User: The site on Crl, a bacterial sigma factor-binding protein, mixes hydrophobic side chains with charged ones and exposed strand backbone. How can a nanobody cover the greasy parts while satisfying the polar groups?

Target: MSEGVSYKRLLRKFLAIGPYLREEQCREGCYRFDCLSVCVSAKPAPDRREFWGWWLTLEQEERAFTYHYQFGFYDVEGVWQEKALPKKHQDEVERTLNQFYERLSALLGDLECQLIPAEHLAQERVITAA

Starting nanobody: EVQVVESGGGLVQPGGSLRLSCAASGFPSTSKINLMGWYRQAPGNQHERVAIITEDGYAKYPDSVKGRFTISRDNAKNTGYLQMNSLKSEDTAVYYCAAITSPVLSYAYWGQGTQVTVSS

The two are predicted to dock like this:
């Protein structure tokens, strides 16, 4: 098997790195993760709460994985909206993404797999780097 | 201080070759460059990634340059290279090297760019 790890085993490993994986949105070779990093208000019932955070798609080609992420807002309808993060929440949301990335990178390294940014994601992030 | 410096650009005829170099320096000994990439921008266009390479040597290219461009790196020297063969007029652009220590957030170190012009 060119991949070296079965789909089911890979899902179990992704689940083990934290509560990020959205299994219902995954298929072989394409994995979806997200993080509800900052709760706007805890006063509403849990299913009506809104969050700032991120979502990330991971696409597999043989032993290489390409990632693409977006920051945004998880609204009361349970839908991610691409939005610029408020300045006051930027550090915490970015911290949660970095924490996830470190765990993902370590896992894929142990499996002897490569992890690279999606082409247009890299353009976007690299252009804005100081 | 971290510096990234490209060299090797110039004027070349269609079908010709160029080899770009990217010297990265000033990183702490405890830091490593996870990824090195080459990007290009022609006037009026968005930046395009033309090559990326991991520390272990895994390289990826878009279809527009696959088979013609080869990225490599010398980890001991923190130097990257882009061999460009069979150049076409559409390859005319400013080429930028990026040294990437954290590929998730804004932690890429860019060079100033080197002009590549392909003209008969």
């Amino acid at each position: 098997m060119s991949e070296g790890v079965s789909y089911k085993r890979l899902l179990r490993k992704f689940l083990a790195i934290g509560p990020y994986l959205r299994e219902e949105q995954c298929r072989e070779g394409c994995y979806r993760f997200d993080c509800l990093s900052v709760c706007v208000s805890a006063k509403p019932a849990p299913d009506r709460r809104e969050f700032w955070g991120w979502w990330l798609t991971l696409e597999q080609e043989e032993r290489a994985f390409t990632y693409h992420y977006q920051f945004g807002f998880y609204d009361v309808e349970g839908v991610w909206q691409e939005k610029a993060l408020p300045k006051k929440h930027q550090d915490e949301v970015e911290r949660t993404l970095n924490q996830f990335y470190e765990r993902l990178s370590a896992l894929l390294g142990d499996l002897e797999c490569q992890l690279i940014p999606a082409e247009h994601l890299a353009q976007e992030r690299v252009i804005t780097a100081a | 201080e971290v510096q990234v410096v490209e060299s090797g650009g110039g004027l070349v005829q269609p079908g010709g070759s160029l080899r770009l170099s990217c010297a990265a320096s000033g990183f702490p000994s405890t830091s490593k460059i996870n990824l090195m990439g080459w990007y290009r921008q022609a006037p009026g266009n968005q930046h395009e990634r033309v090559a990326i390479i991991t520390e272990d040597g895994y390289a990826k290219y878009p279809d527009s340059v696959k088979g013609r461009f080869t990225i490599s790196r010398d980890n001991a020297k923190n130097t990257g290279y882009l061999q460009m063969n069979s150049l076409k007029s559409e390859d005319t652009a400013v080429y930028y090297c990026a040294a990437i220590t954290s590929p998730v957030l804004s932690y890429a170190y860019w060079g100033q760019g080197t002009q590549v012009t392909v003209s008969s």

Reply: That depends on each side chain's surroundings. The structures and changes in binding described here are all computed, not measured. Numbering is sequential along each chain, rather than by an antibody scheme, and each mutation is made on the baseline, the best design so far.

User: In the binder's CDR2, T54 hydrogen-bonds to target Q114. What does T54H do?

Reply: This variant is expected to be a far weaker binder. It cannot be placed reliably on Crl, so its contacts are unknown, though the ring may be too bulky here.

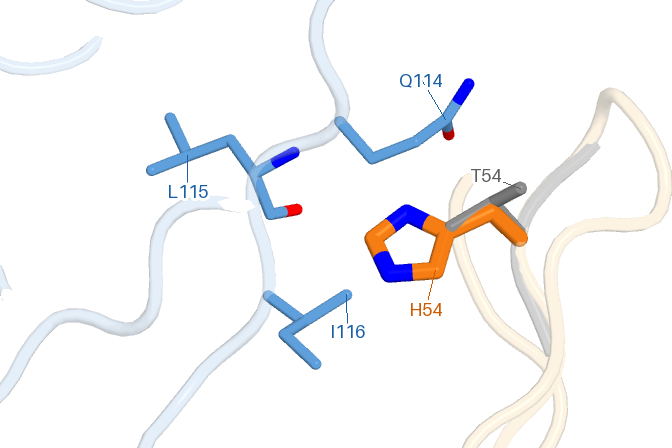
T54H overlaid on the baseline pose near target Q114, L115 and I116, with the old side chain gray, the new orange and the target blue. These views use one predicted model apiece and draw its polar contacts as dashes; the text counts only contacts that most of the models share.

User: Y107 in CDR3 only grazes target N98. What about Y107V?

Reply: It comes out about level in the prediction, so tyrosine stays. Valine rests against target I127, and binder A108 makes a backbone hydrogen bond with that residue. Losses elsewhere, including binder Y39 against target A122, may offset the gains.

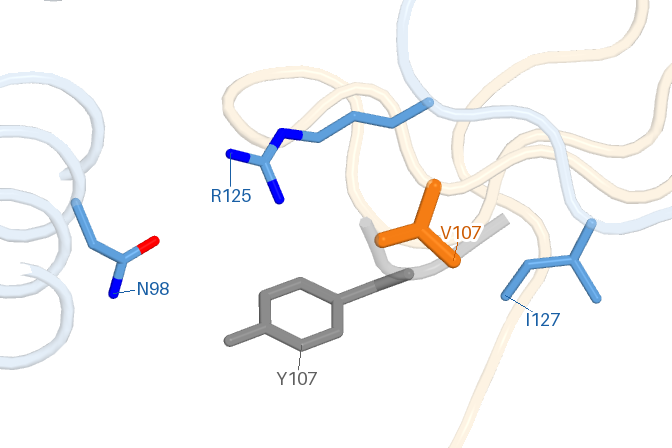
Y107V with target N98, R125 and I127.

User: And I100M, at a CDR3 position with no lasting target contact?

Reply: Predicted binding hardly changes, and the mutation is dropped. Methionine finds no steady partner either, which probably explains the indifference.

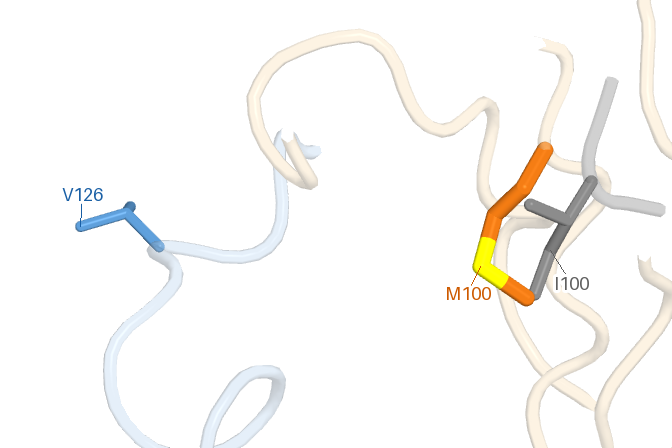
I100M with target V126.

User: How does T54I fare, replacing the threonine that bonds to target Q114?

Reply: It is expected to hurt. Isoleucine touches Q114 but cannot hydrogen-bond through its side chain. Together with histidine, this suggests a preference for something small and polar, and threonine remains.

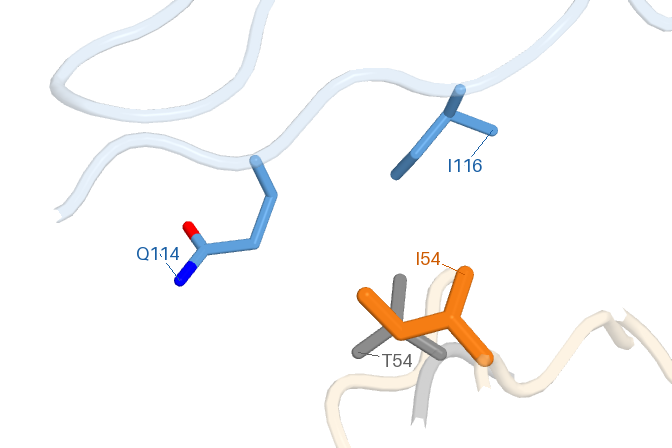
T54I with target Q114 and I116.

User: V104 in CDR3 leans on L97 in a target helix. What happens with V104E?

Reply: The prediction is roughly a tie, leaving the baseline unchanged. Glutamate holds no steady contact, but binder L105 takes over at L97 and binder Y39 bonds to the backbone of target E119, perhaps compensating.

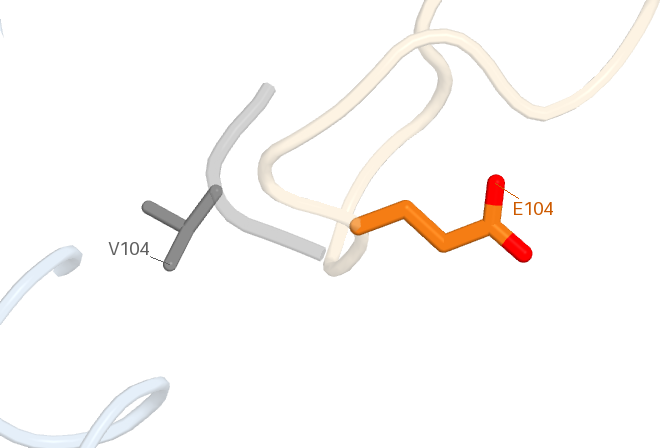
V104E, with the old binder overlaid on the new pose.

User: And V104L, at that same contact with L97?

Reply: This variant comes out ahead in the prediction and becomes the baseline. Leucine reaches target Y69, F71 and E94. Its longer hydrophobic side chain plausibly covers aromatic surface that valine cannot, outweighing a lost backbone hydrogen bond from binder H47 to target Q123.

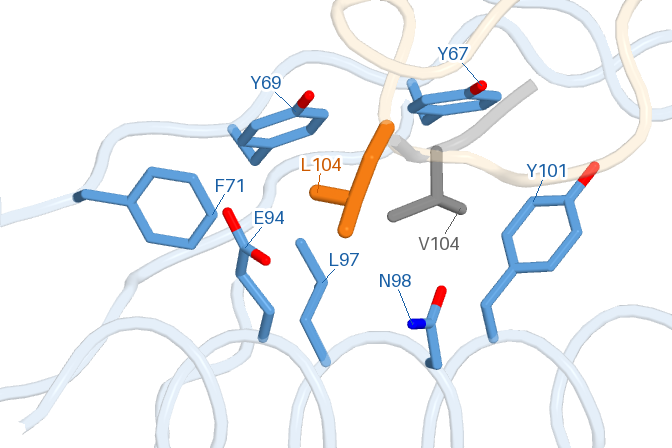
V104L among target residues including Y69, F71, E94 and L97.

User: L35 in CDR1 sits against target P117. What does L35D do?

Reply: A weaker binder is expected, so it is set aside. Aspartate scarcely reaches P117. The likely cost is lost nonpolar contact, plus the penalty for partly shielding a charge from water.

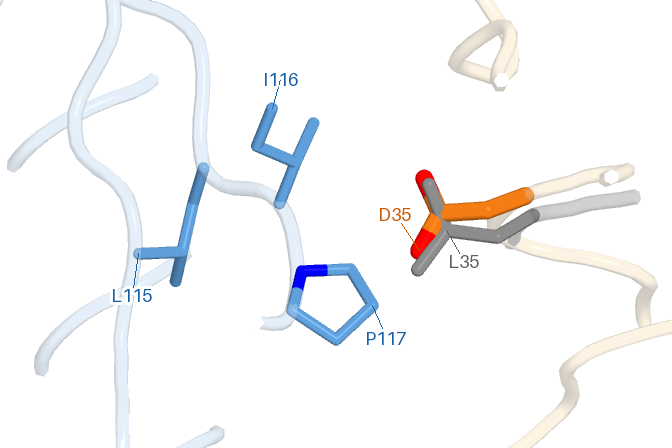
L35D with target L115, I116 and P117.

User: Y58 in CDR2 lies against target A64 and Q114. What about Y58N?

Reply: It falls far behind in the prediction, with no dependable bound arrangement to inspect. Presumably the small amide cannot replace a broad ring spanning two strand residues. Tyrosine stays.

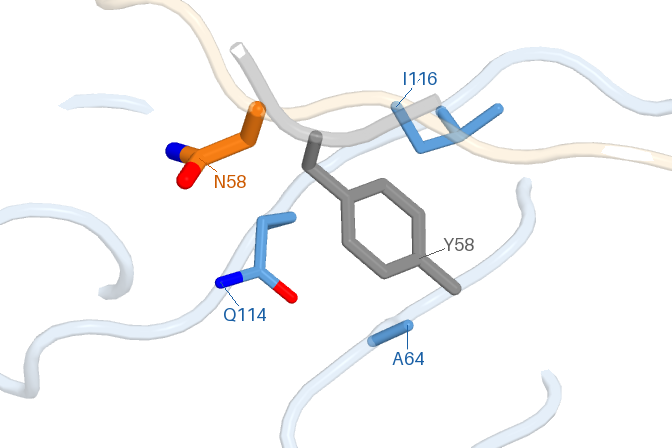
Y58N with target A64, Q114 and I116.

User: Returning to the leucine against target P117, how does L35Y fare?

Reply: It is expected to be a stronger binder and is carried forward. Tyrosine lies along target L115, I116 and P117, and hydrogen-bonds to target Y101 and the L115 backbone. It seems to suit this mixed patch because its ring covers nonpolar surface while its hydroxyl satisfies polar groups.

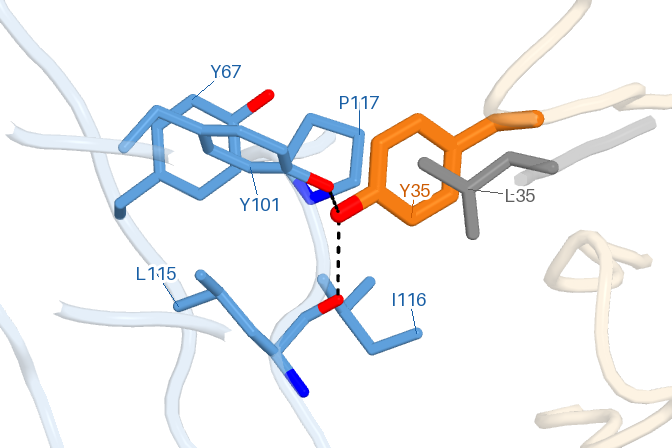
L35Y with target Y67, Y101, L115, I116 and P117.

User: L105 in CDR3 makes a backbone hydrogen bond to target Y69. What follows from L105K?

Reply: The mutation is expected to hurt and is not kept. Lysine forms a salt bridge with target E94, but the nanobody shifts: its L104 now bonds to Y69, and its framework W110 loses target A122 and V126. The new charge pair apparently does not repay that rearrangement.

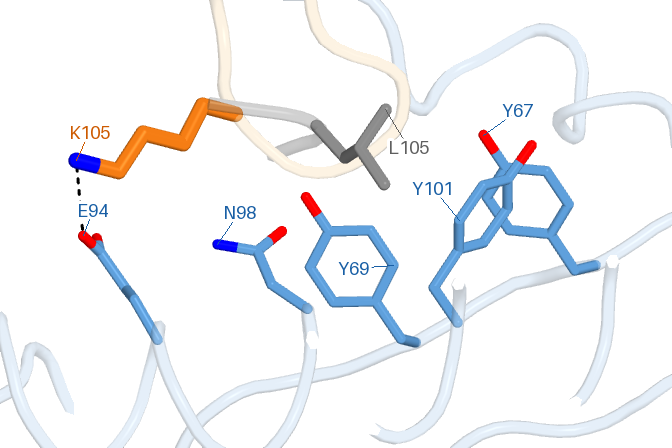
L105K with target Y67, Y69, E94, N98 and Y101.

User: Its neighbor S106 just brushes target R125. What about S106E?

Reply: The prediction puts it ahead, making it the new baseline. Glutamate forms a salt bridge with R125, hydrogen-bonds to target Y69 and lies against both. Its length and negative charge probably let it engage partners that serine is too short to hold.

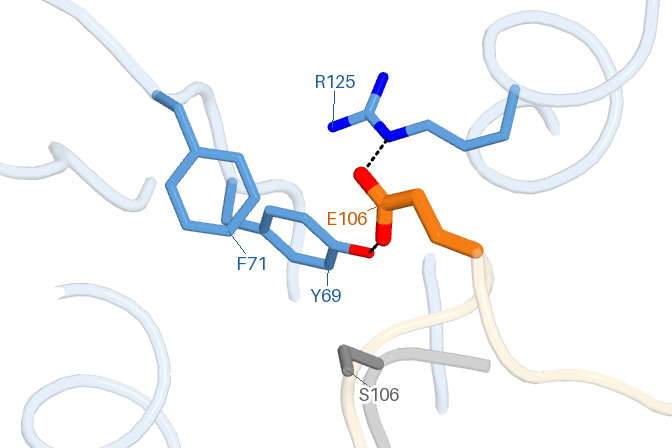
S106E with target Y69, F71 and R125, the old binder overlaid on the new pose.

User: In this baseline, binder Y107 hydrogen-bonds to target Q90 and E94 and rests on the latter. What does Y107F do?

Reply: It comes out behind in the prediction. Phenylalanine lacks only the hydroxyl, yet keeps no steady target contact, suggesting that the hydrogen bonds hold the ring against this helix.

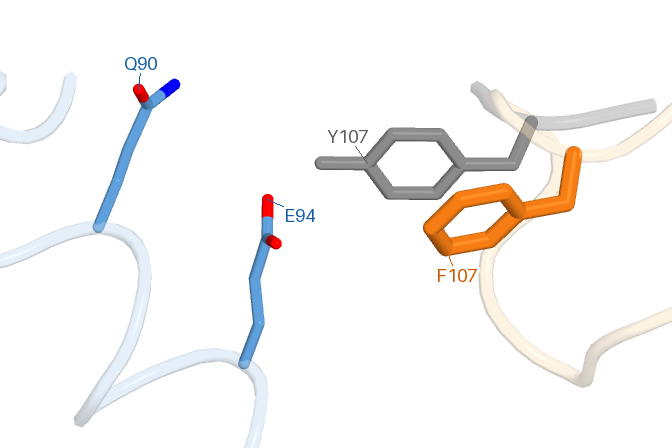
Y107F with target Q90 and E94.

User: And Y107D, replacing that same partner of Q90 and E94?

Reply: This too is expected to be a weaker binder, so tyrosine stays. Aspartate makes no lasting contact, probably being too short and perhaps repelled by E94. The earlier tie with valine comes from a baseline where Y107 lacks these bonds, so a residue's value appears to depend on its context.

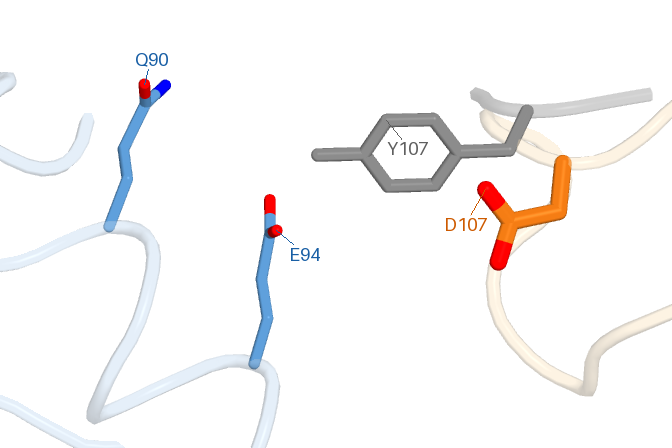
Y107D with target Q90 and E94.

User: Binder L105 now nestles against target P117, L121 and A122, alongside its backbone bond to Y69. What about L105G?

Reply: It is expected to hurt badly, and leucine is retained. Glycine only skims target Y67, L121, A122 and R125, and the Y69 bond disappears. Removing the side chain likely leaves a hydrophobic gap and loosens the loop. With the lysine result, this argues for nonpolar bulk here.

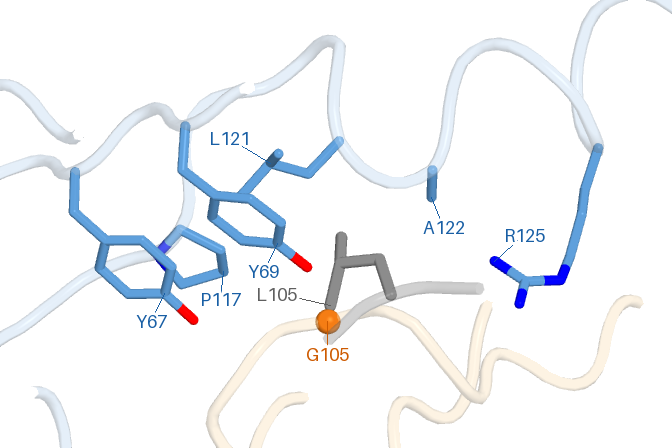
L105G among target residues including Y69, P117, L121 and A122.

User: Binder L104 currently touches target Y69, E94 and L97. How does L104M compare?

Reply: Little change in binding is expected, and the baseline stands. Methionine keeps those contacts and adds target F71, while binder Y35 gains packing against target Y101. The contacts alone do not explain the lack of benefit.

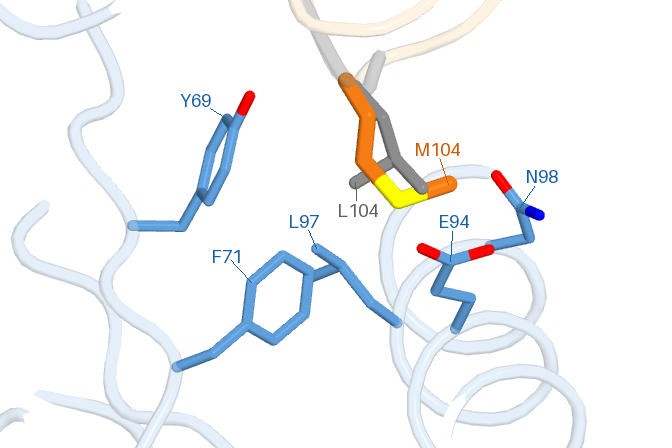
L104M with target Y69, F71, E94, L97 and N98.

User: Which design ranks best overall?

Reply: The variant carrying V104L, L35Y and S106E. It is expected to be a far stronger binder than the start, and its interface is modelled with confidence.

Its sequence: EVQVVESGGGLVQPGGSLRLSCAASGFPSTSKINYMGWYRQAPGNQHERVAIITEDGYAKYPDSVKGRFTISRDNAKNTGYLQMNSLKSEDTAVYYCAAITSPLLEYAYWGQGTQVTVSS

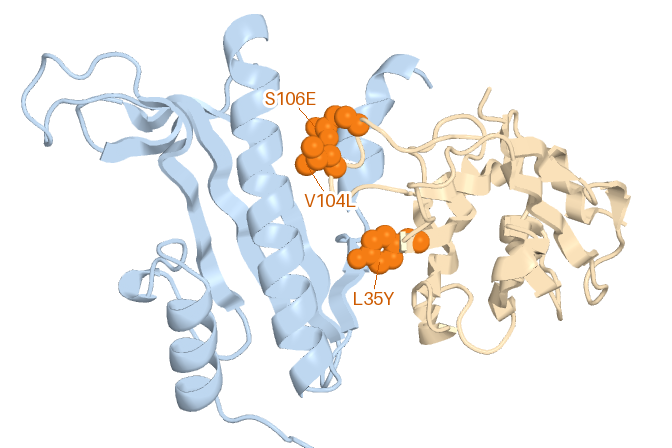
The final complex, with Crl pale blue, the nanobody pale orange and the side chains that differ from the start as orange spheres.

User: What does this target want from a binder?

Reply: The predictions favor a CDR3 with hydrophobic and polar residues side by side. That means leucine or methionine at 104 against target Y69 and L97, and leucine at 105 against target P117, L121 and A122. Beside them, glutamate at 106 pairs with target R125, and tyrosine at 107 reaches target Q90 and E94. Binder P103 and L105 add backbone hydrogen bonds to target Y67 and Y69.

Elsewhere they favor tyrosine at 35 along target L115 to P117, and tyrosine at 58 over target A64 and Q114. Threonine is preferred at 54, although its Q114 bond is not among the final design's steady contacts. Binder K60 pairs with target E61, and framework Y39, R49 and W110 extend the interface, though no variant tests them.

The predictions disfavor bulkier residues at 54, aspartate at 35, asparagine at 58, glycine or lysine at 105, and losing the hydroxyl at 107 once it is engaged. Added charge looks useful where it meets a partner while leaving the main hydrophobic contacts in place.